How does a protein grip a surface where charged and greasy side chains sit side by side? Charges need partners to make up for the water they lose, while hydrocarbon needs a snug cover. This site, a helix and nearby loops on a heme-degrading domain-containing protein from the Rhizobium/Agrobacterium group, poses both problems to a nanobody. All structures and binding outcomes here are computed predictions, with no affinity measurements behind them.

The target: MNHQDDLEIMAIQERILLFATFDEDVAWSIGSALRSRAKKSDLAIAAEIHVNGMSIFTTALPGSRPDNADWIRRKRNLVLRTYSSSYATQLRLDLAKTTLECRNGMSSSDFVAAGGCFPIRVSSAGVIGTLTVSGLTSRNDHNLAAEILCAHLGHNDVPRLADD

The starting nanobody: QVQLVESGGGLVQAEGSLRLSCLVSGDVRYIVWIGWYRQAPGKQREFVARIRYTGELDYADSVRGRFTISKDNSKKTLYLQMGSLQPEDTAVYYCRLKAANTYWGQGTQVTVSS

Numbering runs sequentially along each chain, without an antibody scheme. Mutations are always in the binder, and each variant is compared with the reference, the best design so far.

Binder Y53, in CDR2, rests on target E8 and I12. In CDR3, K98 grazes target I9 and R160, and N101 has no lasting contact. Do Y53R, K98E and N101L together reduce affinity? Yes, the prediction is weaker binding. R53 keeps I12 but approaches the target's positive R15, and E98 loses touch. Either could be responsible.

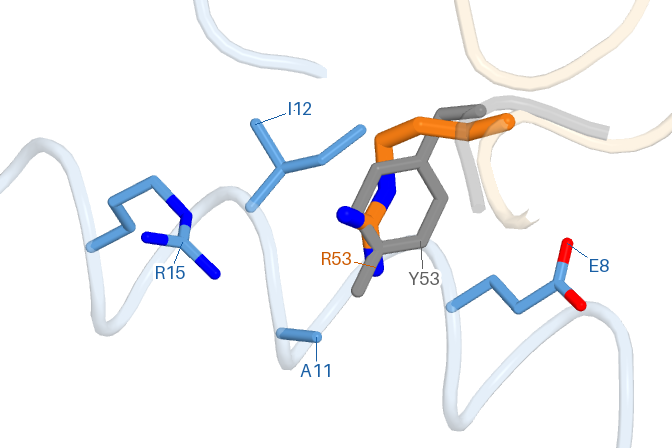
Y53R near target E8, I12 and R15, with the old side chain gray, the new one orange and target residues blue. Dashes in these pictures mark polar contacts in a single prediction; only those that persist from model to model count as bonds in the text.

In CDR1, Y30 covers target I12, I16, D157 and V158. E56, in CDR2, lies near the like-charged target E8, and T102 makes no stable contact. Is a variant with Y30V, E56P and T102S worth synthesizing for tighter binding? No, it is predicted to bind worse. Valine reaches only the isoleucines, the pose shifts, and binder R52 loses its salt bridge to E8. These losses may outweigh fresh contacts along the helix.

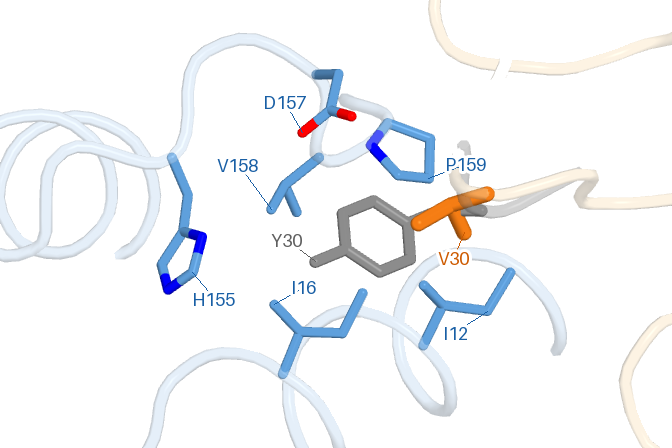
Y30V beside target I12, I16, D157 and V158.

Neither R96 nor N101, in CDR3, holds on to the target. Should R96K with N101K bind worse than the reference? No, the model puts them about level. Neither lysine finds a partner.

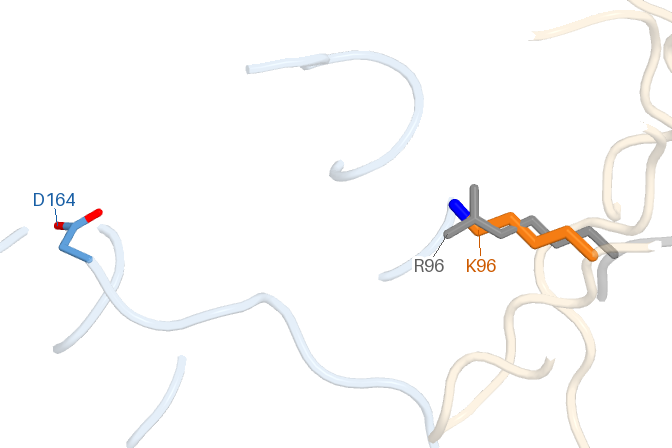
R96K with target D164.

Is R96L, which removes that unengaged charge, likely to strengthen binding? No, it is predicted to be neutral. Leucine also stays clear of the target, so this position seems to matter little.

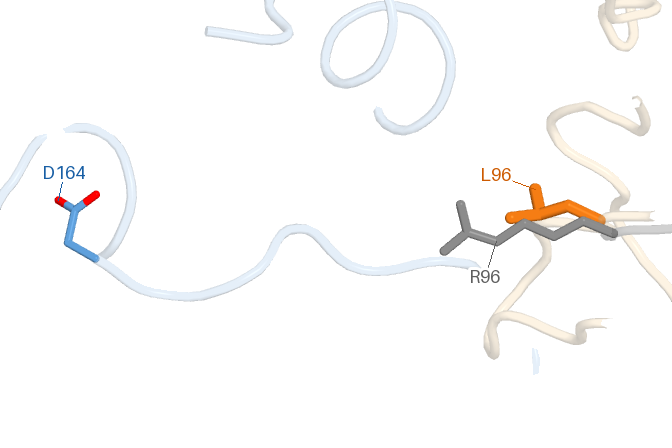
R96L with target D164.

What happens with K98Q alone, replacing the lysine that brushes target I9 and R160? Predicted binding decreases. Glutamine makes no lasting contact. Such faint contacts hardly explain the drop, but positive charge may help near this acidic surface.

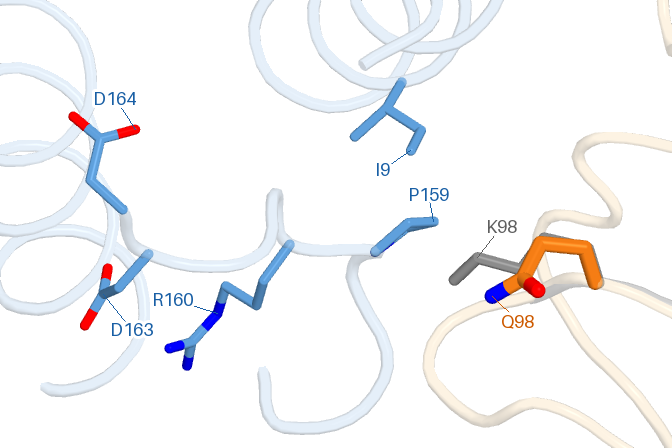
K98Q near target I9, P159 and R160.

In CDR2, R52 forms salt bridges with target D5 and E8, while K98 touches lightly. Is R52D with K98H a tighter or a looser binder? Looser, by prediction. H98 leans on I9, but D52 sets a negative charge beside E8. Trading attraction for repulsion is a plausible cause, though losing the lysine may contribute.

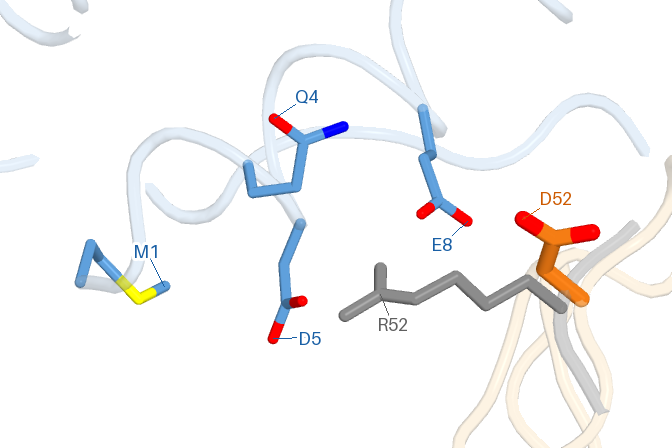
R52D facing target D5 and E8.

Do R52Y and E56K, replacing that bridging arginine and the glutamate near target E8, reduce affinity? No, they raise it in the model. Y52 lies against target Q4, D5 and E8 and hydrogen-bonds to D5, while K56 bonds to Q4. Binder W33 and T54 gain hydrogen bonds to D5 and E8 respectively, although Y53 leaves E8 and I12. This network and the relief of repulsion probably outweigh the lost bridges. Both mutations pass into the reference, with the credit undivided.

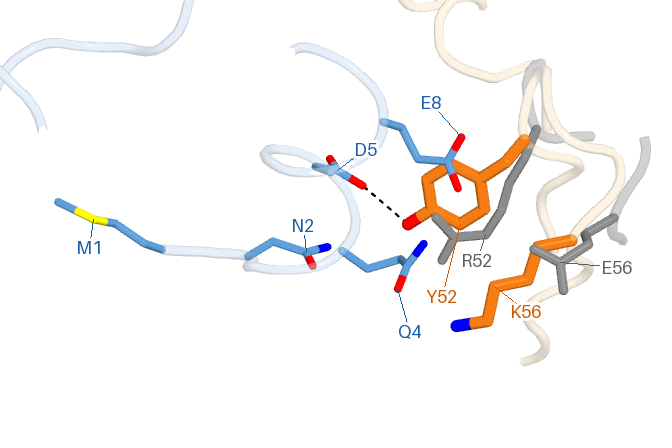
R52Y and E56K beside target Q4, D5 and E8.

Y53 now rests on target R15. Is Y53D worth making? Probably not, as predicted binding looks unchanged. Despite its opposite charge, the short aspartate only skims R15.

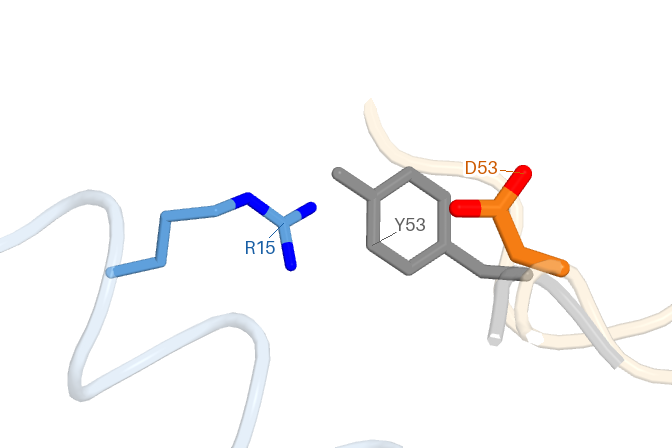
Y53D near target R15.

Y52 covers target Q4, D5 and E8, while A99, in CDR3, just reaches target P159. Should we expect Y52S with A99R to bind worse? No, it is expected to match the reference. S52 hydrogen-bonds to E8 and R99 forms a salt bridge with target D157, but binder W33 and K56 lose their hydrogen bonds. Gains and losses may cancel.

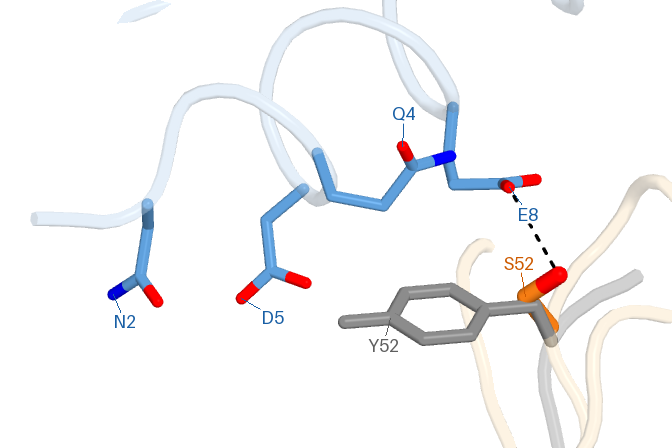
Y52S near target Q4, D5 and E8.

Is Y52W, enlarging the ring that hydrogen-bonds to target D5, likely to strengthen binding? No, it is predicted to weaken it greatly. Tryptophan still touches D5 and E8, but that bond disappears, along with those from binder W33 and T54. Since the serine variant is tolerated, bulk disturbing the neighbours is a likelier cause than the missing tyrosine alone.

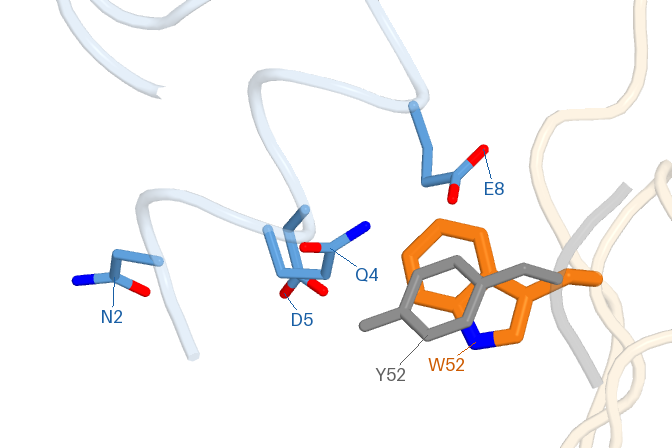
Y52W against target D5 and E8.

A100, in CDR3, sits against target D157. What happens if we introduce A100R? Predicted binding increases. Arginine keeps that contact and hydrogen-bonds to the backbone of target N156 and V158, while binder Y53 settles onto the helix. Reaching the backbone oxygens apparently outweighs approaching the target's positive R160. A100R joins the reference.

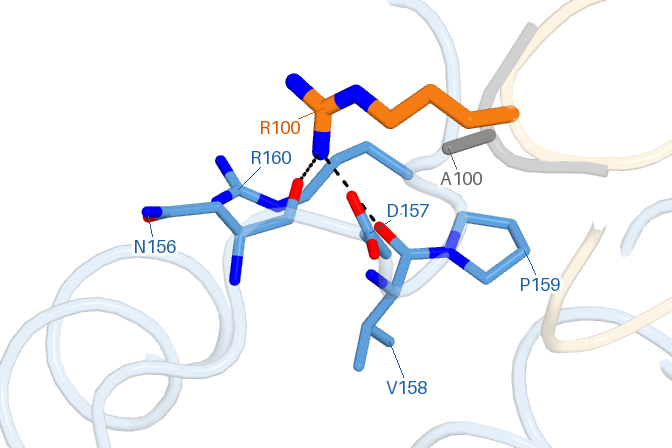
A100R beside the target loop from N156 to R160.

Y30 spans target I12, I16, D157, V158 and P159. Is Y30W tighter or looser? Neither, as its modelled affinity is about that of the reference. Tryptophan keeps the isoleucines and proline, which suggests that either aromatic ring covers enough of this patch.

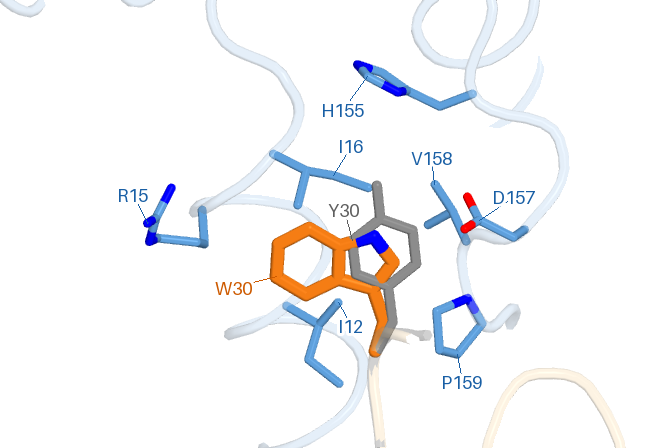
Y30W over target I12, I16 and P159.

V32, in CDR1, nestles against target I9, I12 and P159. K98 grazes target D5 and I9, and R100 bonds to the target loop's backbone. Do V32H, K98N and R100Q reduce affinity? Yes, the predicted loss is large. The model cannot place this binder reliably, so no contacts can be read and no single mutation blamed.

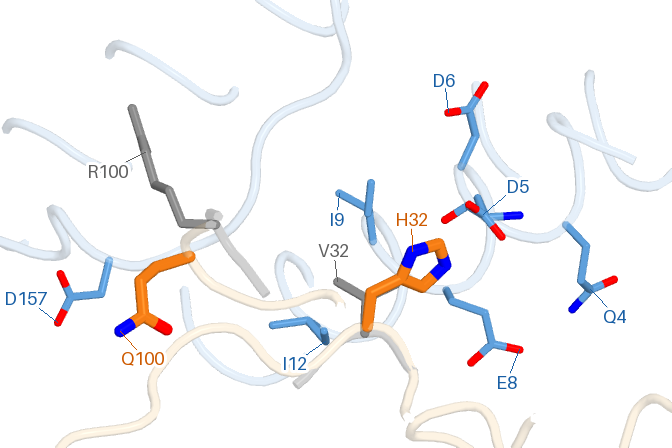
V32H and R100Q laid onto the earlier design's pose, with target I9, I12 and D157.

In CDR2, T54 hydrogen-bonds to target E8 and D58 is unengaged, while K98 still skims target D5 and I9. Is T54S with D58N and K98R worth synthesizing? Yes, tighter binding is predicted. S54 keeps the bonds to E8, and N58 stays unengaged. R98 makes a salt bridge to D5 and a hydrogen bond to the backbone of target R160, and binder R50 regains a bridge to D5. Arginine linking helix and loop is an attractive explanation, but it is not tested alone. All three mutations enter the reference.

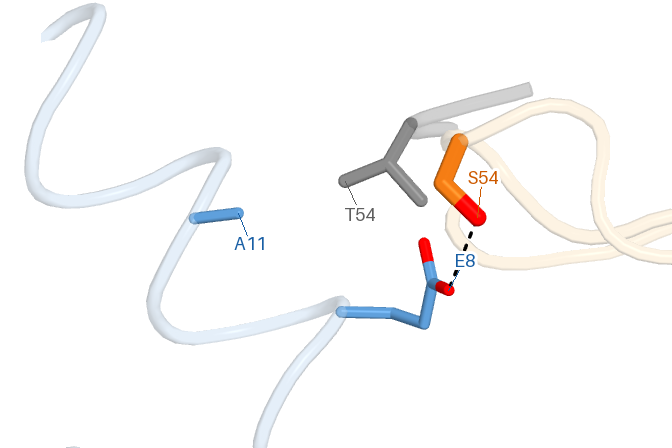
T54S beside target E8 and A11.

V32 now touches target I9 and P159. Should V32H alone bind worse? Yes, far worse in the prediction, again without a trustworthy pose. A larger, polar ring probably fits badly in this tight, greasy spot, which could also account for the earlier variant carrying it.

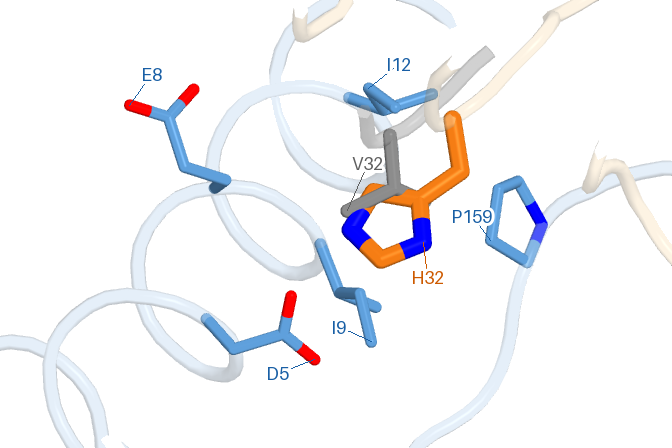
V32H among target I9, I12 and P159.

Y30 lies across target I12, I16, D157 and V158, and A99 brushes target P159. Is Y30R with A99P likely to strengthen binding? No, the model weakens it sharply. R30 keeps the isoleucines and gains a salt bridge to D157, but binder R29 stops packing there and P99 makes no lasting contact. A charge may cover the greasy patch poorly, or proline may distort CDR3.

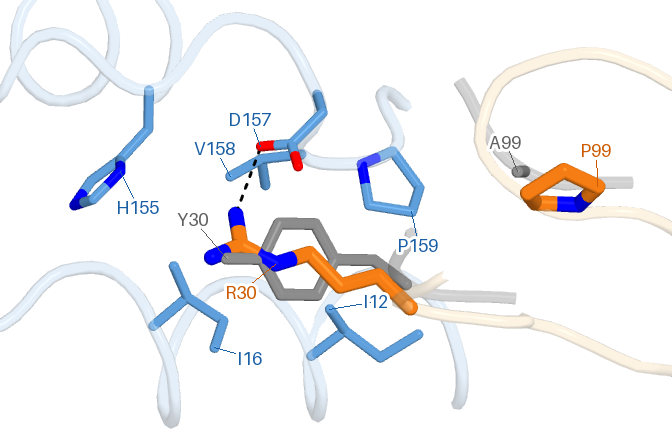
Y30R and A99P near target I12, I16, D157 and P159.

With Y30 on that same patch, R98 bridging to target D5, and R100 against target D157 and R160, what do Y30W, R98W and R100N do? Predicted binding falls steeply. W98 touches D5 and I9 without arginine's polar bonds, N100 bonds only to the D157 backbone, and binder Y53 loses a hydrogen bond to target R15. Y30W is neutral alone in an earlier reference, so suspicion falls on the lost arginines.

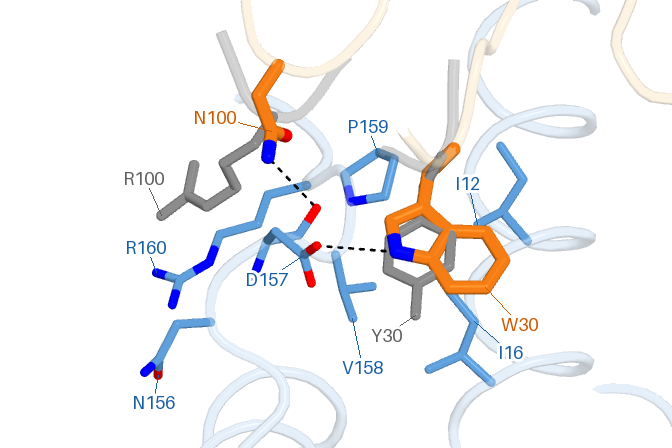
Y30W and R100N near target I12, I16, D157 and R160.

The best design carries R52Y, T54S, E56K, D58N, K98R and A100R. It is predicted to bind far better than the starting nanobody, with a confidently modelled interface.

Its sequence: QVQLVESGGGLVQAEGSLRLSCLVSGDVRYIVWIGWYRQAPGKQREFVARIYYSGKLNYADSVRGRFTISKDNSKKTLYLQMGSLQPEDTAVYYCRLRARNTYWGQGTQVTVSS

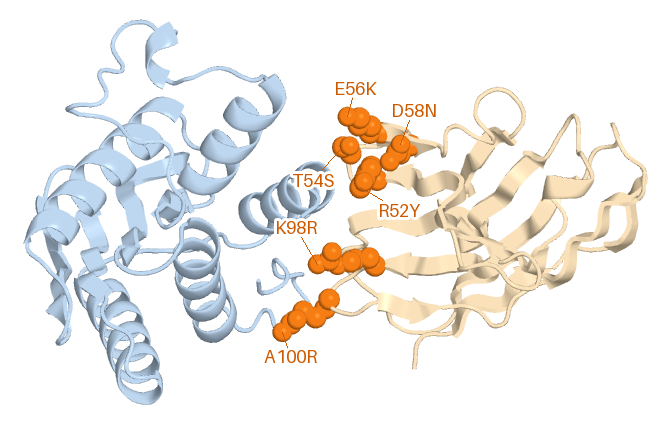
The final complex, with the target pale blue, the binder pale orange and side chains that differ from the start as orange spheres.

So what does this target want? For its greasy patch of I9, I12, I16 and P159, the predictions favor an aromatic ring at binder position 30 and a small hydrophobic residue, valine, at 32. For its polar Q4, D5 and E8, they favor hydrogen-bond donors: W33, Y52, a small hydroxyl at 54 and K56, supported by R50. They also favor positive charge at 98, where arginine reaches both helix and loop, and arginine at 100, near the target D157 that binder R29 already holds. Position 96 is permissive, and 53 tolerates aspartate. They argue against histidine at 32, tryptophan at 52 and removing the charge at 98, and, less directly, against acids facing target E8.